Antibody swaps against an HTH psq-type domain-containing protein

The target is a bacterial HTH psq-type domain-containing protein: MPKGFPSLTKDQKQEIINRIKEKGEPVSDLAKEYGVVPKTIYNLLARSAQNTGALLELAKAKRENEALLKIIGGLVANQELGKKMQRGRDRK

The starting antibody Fv, numbered sequentially along each chain: VH: QVQLVQSGAEVKKPGASVKVSCKASGYTFIDSVFHWVRQAPGQGLEWMGYIIPPEADTEYNQKFKDRVTMTRDTSTSTVYMELSSLRSEDTAVYYCAREKLYDGDSMYWGQGTLVTVSS VL: DVVMTQSPLSLPVTLGQPASISCRSSQSLLNSDDGSSLHWFQQRPGQSPRRLIYKVSNRASGVPDRFSGSGSGTDFTLKISRVEAEDVGVYYCSQDGSLNPTFGGGTKVEIK

This is the structural model for those sequences.
């Protein structure tokens, strides 16, 4: 007899929603981690009565902001290394 | 009011690439899944893949994975399907189809784009 | 891939009579979200496909109530209670629950 498709548990669904909402994690990374296709996660967001468009824009902005902060931190560390040929901290 | 308008028919030689466009109007682009489905002459429907515009997430049929690329342009509400290394068996009508995320009761198909691959 | 098998391949029917199309999947389409991801499409001659039924039994907007879907697990049926001339065409079942959505081979409905 054929078997049914695997599905996410209630706890997994809530965890995925929270990681997108709170941490800005990309749908593709979460899909890969939980072994589902991206459409499953997009449907989950749509079903949860979240404003999916706004949520995903915010998640993207959080990711981009964090990436920019890492770049800025690296630039600051390089400036501190230049000052540390006259002294400075290496890391923030 | 809701429409998917695809680019016009194309004739290609083996080994070339084709890029078909699908412009969506009359509904929210961001909450949609866009599928590409082809139909060889006298044959049934064959799913090629989908793209989900918010993050441009794609899933491709394994058969086409190495030759197909799906993209989107949110500013023009347009999705694209590019198929490379064309062969004569790629001769088909290529359809885009839009479904609304979650609910699934709203699904519309474009008019189809005939791609003919001949030497 | 989940193989979708339709029967019959050709279905001549008399106007006003019922028609029934069978679709069987090689794998159960049940999942814990209470939805089977089985859908039905109609393609009239020379036209693009359209969705008739989604998630087994839900009629899409604008689809006449003479169309109905039923089934579960691996066995599904599309019924037309009274065939009309405009119902000529090819009917496809499909599933999108697996990584690779698939279509059945089609059932050609003709008026006899």
């Amino acid at each position: 007899m054929p078997k049914g498709f695997p599905s996410l548990t209630k706890d997994q669904k809530q965890e995925i929603i929270n990681r997108i909402k709170e941490k800005g994690e990309p749908v593709s990374d979460l899909a890969k981690e939980y072994g589902v296709v991206p459409k499953t996660i997009y449907n989950l967001l749509a079903r949860s009565a979240q404003n999916t468009g706004a949520l995903l824009e915010l998640a993207k902005a959080k990711r981009e902001n964090e990436a920019l902060l890492k770049i800025i931190g690296g630039l600051v560390a390089n400036q501190e290394l230049g000052k540390k040929m006259q002294r400075g901290r290496d890391r923030k | 009011q809701v429409q998917l308008v695809q680019s016009g028919a194309e004739v290609k030689k083996p080994g070339a690439s084709v890029k078909v466009s699908c412009k969506a109007s009359g509904y929210t682009f961001i909450d949609s899944v866009f599928h590409w489905v082809r139909q060889a002459p006298g044959q049934g429907l064959e799913w090629m893949g989908y793209i989900i515009p918010p993050e441009a997430d794609t899933e491709y049929n394994q058969k086409f994975k190495d030759r197909v690329t799906m993209t989107r342009d949110t500013s023009t509400s347009t999705v694209y399907m590019e198929l490379s290394s064309l062969r004569s068996e790629d001769t088909a009508v290529y359809y885009c189809a839009r479904e609304k995320l979650y609910d699934g009761d709203s699904m519309y198909w474009g008019q189809g784009t005939l791609v003919t691959v001949s030497s | 891939d989940v193989v979708m098998t339709q029967s019959p391949l050709s279905l001549p029917v008399t106007l006003g009579q019922p028609a029934s199309i069978s679709c069987r999947s090689s794998q159960s389409l049940l999942n814990s979200d209470d939805g089977s991801s089985l859908h039905w499409f109609q393609q009239r001659p020379g036209q693009s496909p359209r969705r008739l039924i989604y998630k087994v039994s839900n009629r899409a907007s604008g689809v006449p109530d003479r169309f109905s879907g039923s089934g579960s697990g691996t066995d599904f049926t599309l019924k037309i209670s009274r065939v009309e001339a405009e119902d000529v065409g090819v009917y496809y079942c499909s599933q999108d629950g697996s990584l690779n959505p698939t279509f059945g081979g089609g059932t050609k409905v003709e008026i006899k």

All structures and effects here come from computational prediction, and none has been confirmed by experiment.

1. Introduced together, heavy-chain P53I, E55D and Y102G are predicted to improve binding. In CDR-H2, Glu55 reaches target Val27 and Arg63, whereas the shorter Asp55 hydrogen-bonds to target Tyr42 and rests against it. Neither residue at 53 makes a lasting contact. In CDR-H3, Gly102 gives up the tyrosine's packing on target Ala46 and Arg47 but keeps the backbone hydrogen bond to Asn43, which needs no side chain. No single swap can take the credit, and all three enter the template, the best design so far.

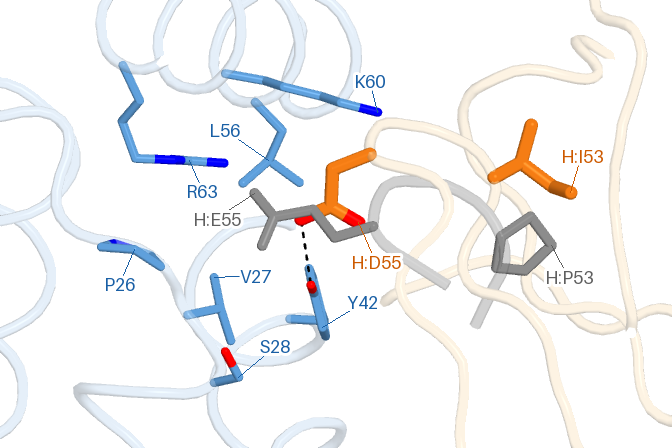
Heavy-chain E55D and P53I near target Val27, Tyr42 and Arg63, with old side chains gray, new ones orange and target residues blue. The close-ups each come from a single predicted structure, whose polar contacts are dashed; the text goes by what most predictions agree on, which may be fewer bonds.

2. Predicted binding strength with heavy-chain D55F and light-chain L29P and S32R is lower than for the template, which stays. Phe55 lies against target Tyr42 and Lys60 but cannot make the aspartate's hydrogen bond. In CDR-L1, Pro29 only grazes target Phe5, and Arg32 holds target Ser7 through its own backbone. Any of these changes could contribute.

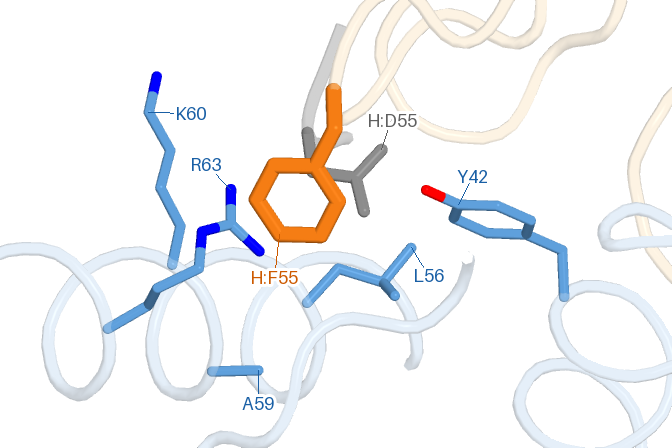
Heavy-chain D55F with target Tyr42 and Lys60.

3. The light-chain D33S variant's modelled engagement likely remains steady. Serine keeps the contact with target Ser7 and the hydrogen bond to the Leu8 backbone, but loses the Lys13 salt bridge. That charge pair therefore looks dispensable. Level results like this leave the template unchanged.

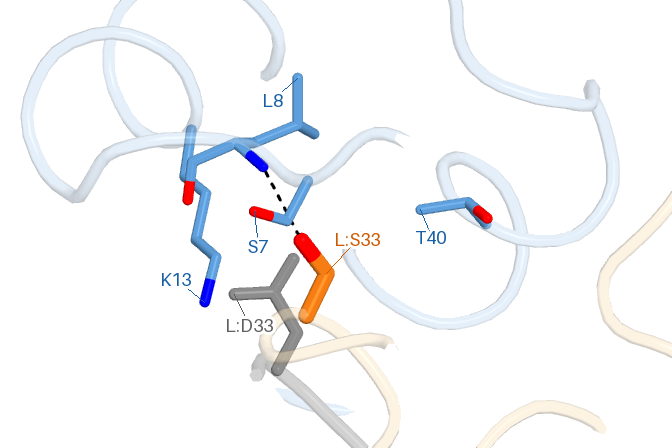
Light-chain D33S with target Ser7, Leu8 and Lys13.

4. If we introduce heavy-chain L101R, we see far looser predicted binding. Leu101 sits against target Tyr42. Arginine adds contacts with target Asn43 and Ala46 but brings its positive charge near Arg47, while heavy-chain Asp55 and Asp57 lose contacts with Tyr42. Repulsion and disturbed packing probably outweigh the additions, so leucine stays.

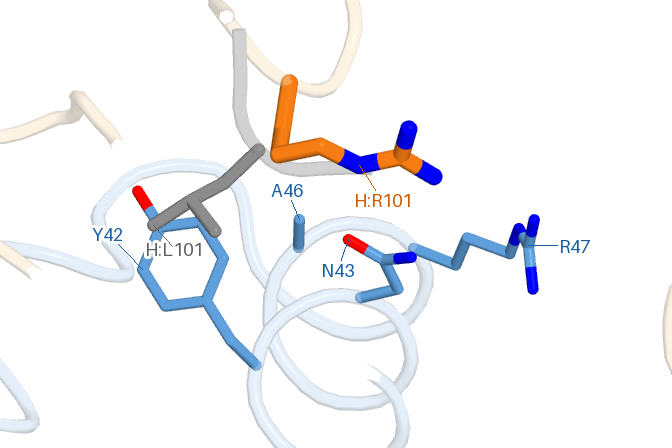
Heavy-chain L101R with target Tyr42, Asn43, Ala46 and Arg47.

5. In the template, heavy-chain E99D has no appreciable effect on predicted binding. The shorter CDR-H3 acid loses the salt bridge to target Lys39. New contacts may compensate, as light-chain Asp96 packs against that lysine and light-chain Asp34 hydrogen-bonds to target Asn43.

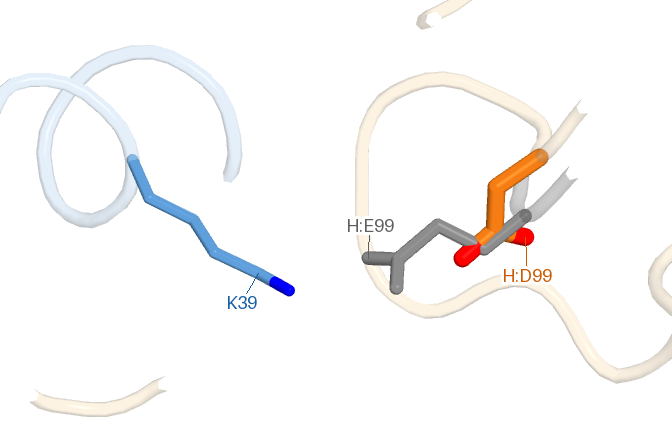
Heavy-chain E99D with target Lys39.

6. Computed binding strength with heavy-chain D57M and light-chain Q27M and S28K seems level with the template. Met57 covers target Pro38 and Tyr42 but gives up the hydrogen bond to the latter. Met27 and Lys28 add contacts along target Lys3 to Phe5, while light-chain Leu30 and Ser32 lose their hydrogen bonds nearby. Gains and losses may cancel in this step.

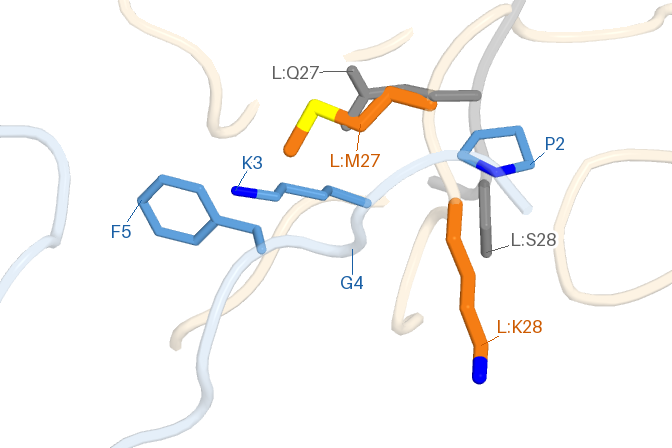
Light-chain S28K and Q27M along target Pro2 to Phe5.

7. The heavy-chain I30T variant's engagement is expected to hold steady. Ile30 in CDR-H1 only brushes target Gly53 and Glu57, and threonine makes no lasting contact, so there seems little to lose here.

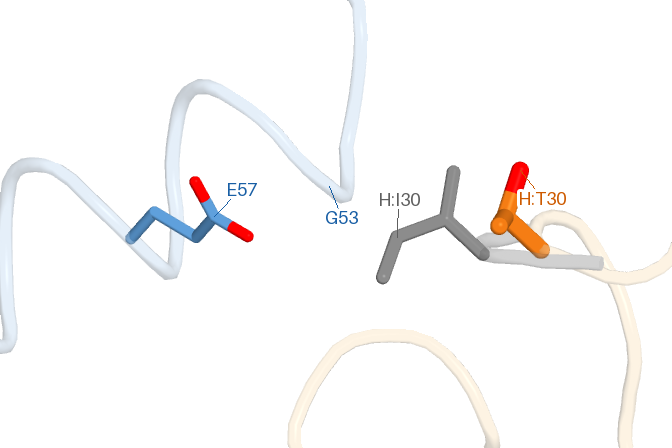
Heavy-chain I30T with target Gly53 and Glu57.

8. If we introduce heavy-chain D55P and G102S with light-chain S98R, predicted binding is much looser. Pro55 leaves target Tyr42 for Leu56 and Lys60, and Ser102 touches target Ala46 but loses the backbone bond to Asn43. Arg98 meets target Phe5, as serine does. Losing the hydrogen bonds to neighbouring helix residues is a plausible cause, though no swap is isolated. None is kept.

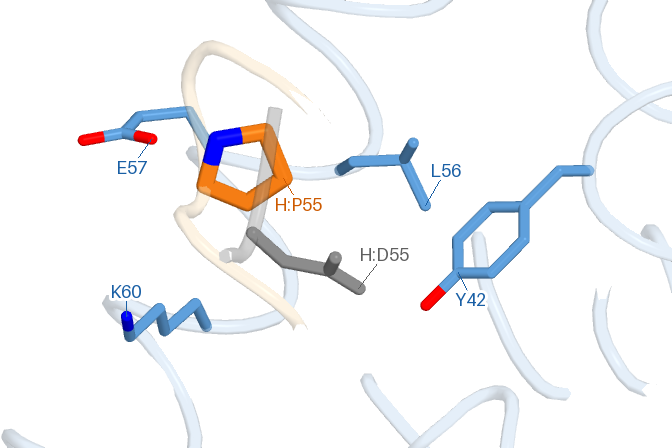
Heavy-chain D55P with target Tyr42, Leu56 and Lys60.

9. Introduced together, light-chain S37M, D96Q and S98E leave predicted binding about the same. Met37 loses a faint touch on target Phe5, Gln96 loses the salt bridge to target Lys39, and Glu98 trades Phe5 packing for a hydrogen bond to target Thr40. That bond, and light-chain Leu99 reaching Phe5, may offset the losses.

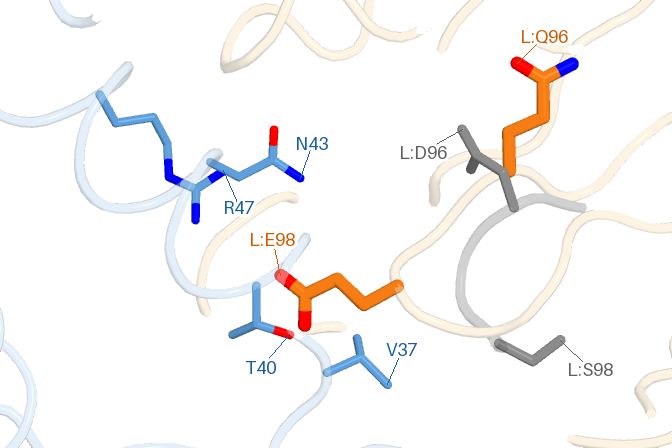
Light-chain S98E and D96Q near target Val37 and Thr40, with the old binder laid onto the new pose.

10. Predicted binding strength for heavy-chain L101P is lower than for the template, so the swap is dropped. Proline still touches target Tyr42, but heavy-chain Asp55 and Asp57 stop packing against that ring. Its rigid backbone and shorter reach may spoil the fit around the tyrosine.

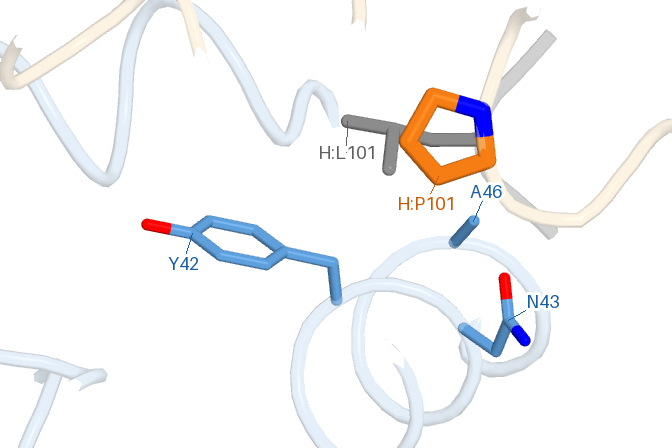
Heavy-chain L101P with target Tyr42, Asn43 and Ala46.

11. The light-chain L99F variant's modelled engagement likely stays level. Both side chains at this CDR-L3 position rest on target Val37, suggesting that leucine already supplies enough hydrophobic surface.

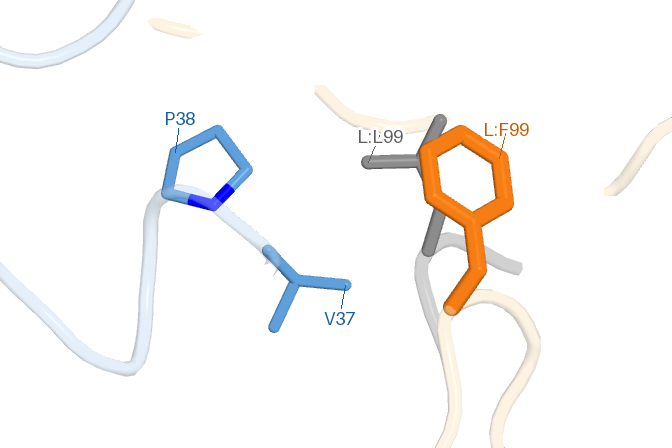
Light-chain L99F with target Val37 and Pro38.

12. If we introduce heavy-chain I30Y with light-chain D33T and D96Y, we see steady predicted binding. Neither tyrosine makes a lasting contact, Thr33 only skims target Arg47, and the replaced aspartates' salt bridges to target Lys13 and Lys39 disappear. The pose shifts, however, and light-chain Asp34 and Gly97 pick up those respective lysines, which may explain the tolerance.

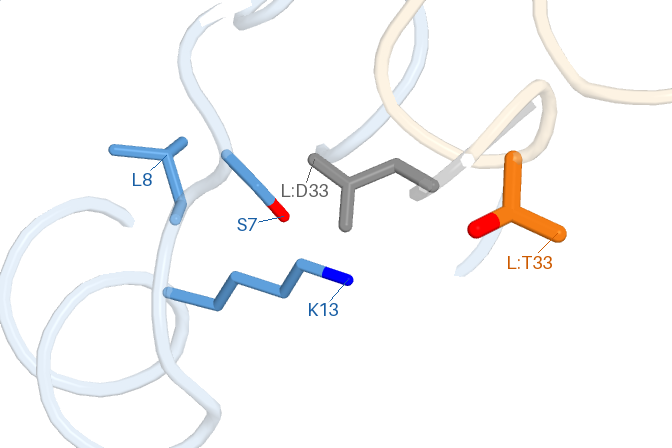
Light-chain D33T with target Ser7, Leu8 and Lys13.

13. Placed in the template, light-chain L99W has no clear effect on predicted binding. Leucine touches only target Val37, while tryptophan spreads over Val36 to Pro38. As in step 11, extra bulk seems to fit without helping.

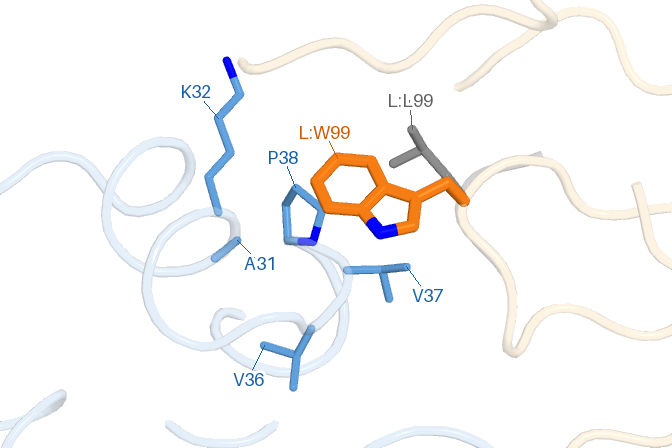
Light-chain L99W with target Val36, Val37 and Pro38.

14. Computed binding strength for light-chain L29V seems to match the template. Valine keeps leucine's contact with target Phe5, so a smaller aliphatic side chain apparently suffices.

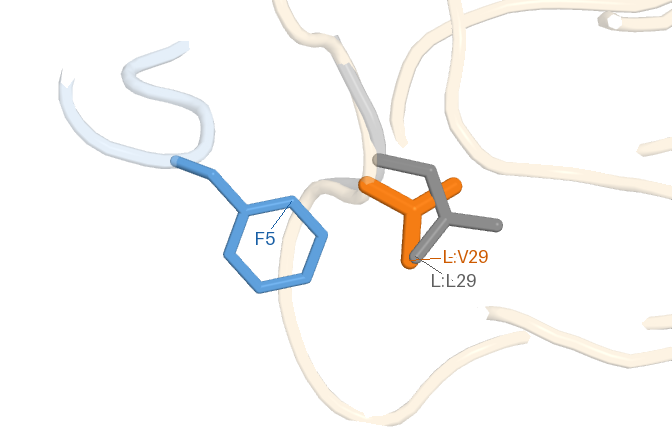
Light-chain L29V with target Phe5.

15. With light-chain L30D, D33L and D34F, modelled engagement likely fades. Asp30 loses the backbone pairing with target Phe5, and Leu33 leaves target Ser7, Leu8 and Lys13 for Val36. Phe34 exchanges a salt bridge to target Arg47 for broad packing that includes Leu8, Thr40 and Leu44. Light-chain Leu29 and Ser32 lose contacts too, so the packing probably cannot replace the loop's hold on the target's N-terminal segment. The template stays.

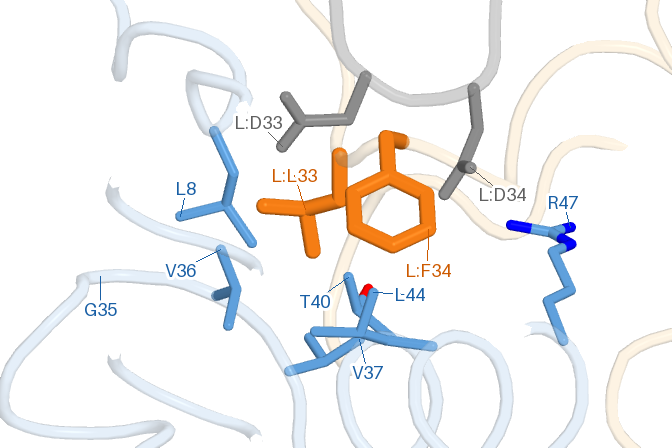
Light-chain D33L and D34F near target Leu8, Val36 and Arg47, with the old binder laid onto the new pose.

16. If we introduce heavy-chain P54K, predicted binding loosens. Proline nestles against target Gly53 and Leu56, whereas lysine finds no stable partner. A compact nonpolar ring probably suits this helix surface better than a flexible charged chain, and it may also brace CDR-H2. Proline is retained.

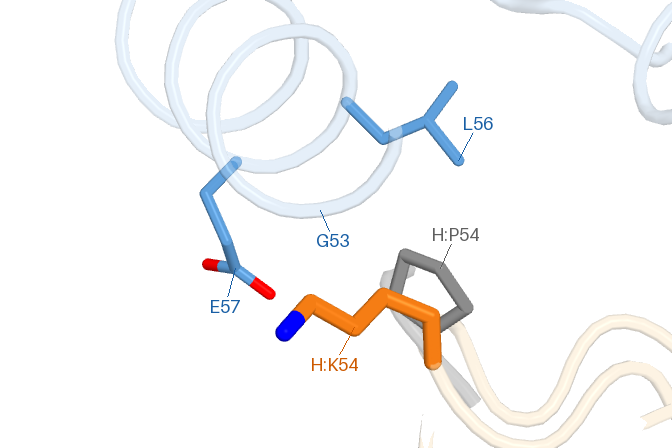
Heavy-chain P54K with target Gly53, Leu56 and Glu57.

17. Introduced into the template, heavy-chain D57Y improves predicted binding and is kept. Tyrosine gives up the aspartate's hydrogen bond to target Tyr42 and packs against both Pro38 and Tyr42. Its heavy-chain neighbours adjust: Ile52 gains target Lys39, Asp55 gains target Leu56, and Pro54 moves to target Thr52. An aromatic face plausibly suits the proline and tyrosine rings. Methionine reaches the same pair in step 6 without a gain, although other swaps cloud that comparison.

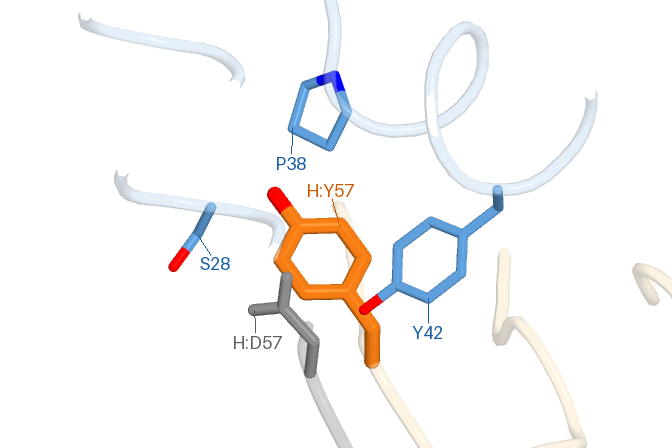
Heavy-chain D57Y with target Ser28, Pro38 and Tyr42.

The best design carries heavy-chain P53I, E55D, D57Y and Y102G: VH: QVQLVQSGAEVKKPGASVKVSCKASGYTFIDSVFHWVRQAPGQGLEWMGYIIIPDAYTEYNQKFKDRVTMTRDTSTSTVYMELSSLRSEDTAVYYCAREKLGDGDSMYWGQGTLVTVSS VL: DVVMTQSPLSLPVTLGQPASISCRSSQSLLNSDDGSSLHWFQQRPGQSPRRLIYKVSNRASGVPDRFSGSGSGTDFTLKISRVEAEDVGVYYCSQDGSLNPTFGGGTKVEIK

It is predicted to bind far better than the start, with moderate confidence in the modelled interface.

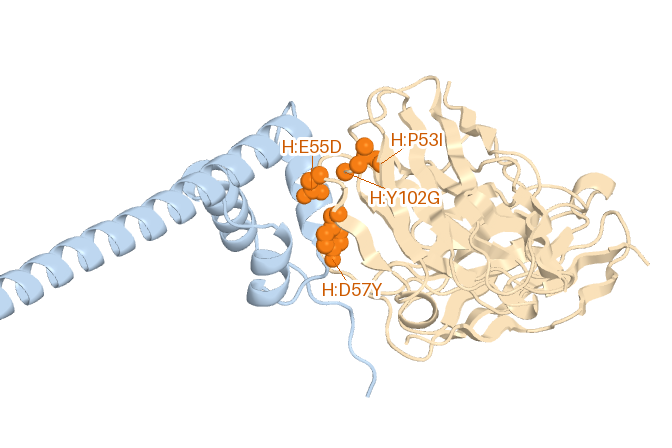
The final complex, with the target pale blue, the binder pale orange and side chains that differ from the start as orange spheres.

The predictions favor a close heavy-chain fit around target Tyr42, with tyrosine at 57 and leucine at 101, plus proline at 54 against the nearby helical surface. Aspartate at 55 and glycine at 102, hydrogen-bonded to target Tyr42 and Asn43 respectively, also look favorable, though that evidence comes from combined swaps. In the light chain, the predictions favor keeping CDR-L1 along target Phe5 to Leu8, with an aliphatic residue at 29, backbone pairing at 30 and small polar residues at 32 and 33, although some of these contacts can go when others form.

The swaps to avoid are arginine or proline at heavy-chain 101 and lysine at heavy-chain 54. Phenylalanine or proline at heavy-chain 55, and the joint replacement of light-chain 30, 33 and 34, also accompany weaker predicted binding. Individual salt bridges to target Lys13 and Lys39 appear expendable, and larger rings at light-chain 99 bring no predicted gain.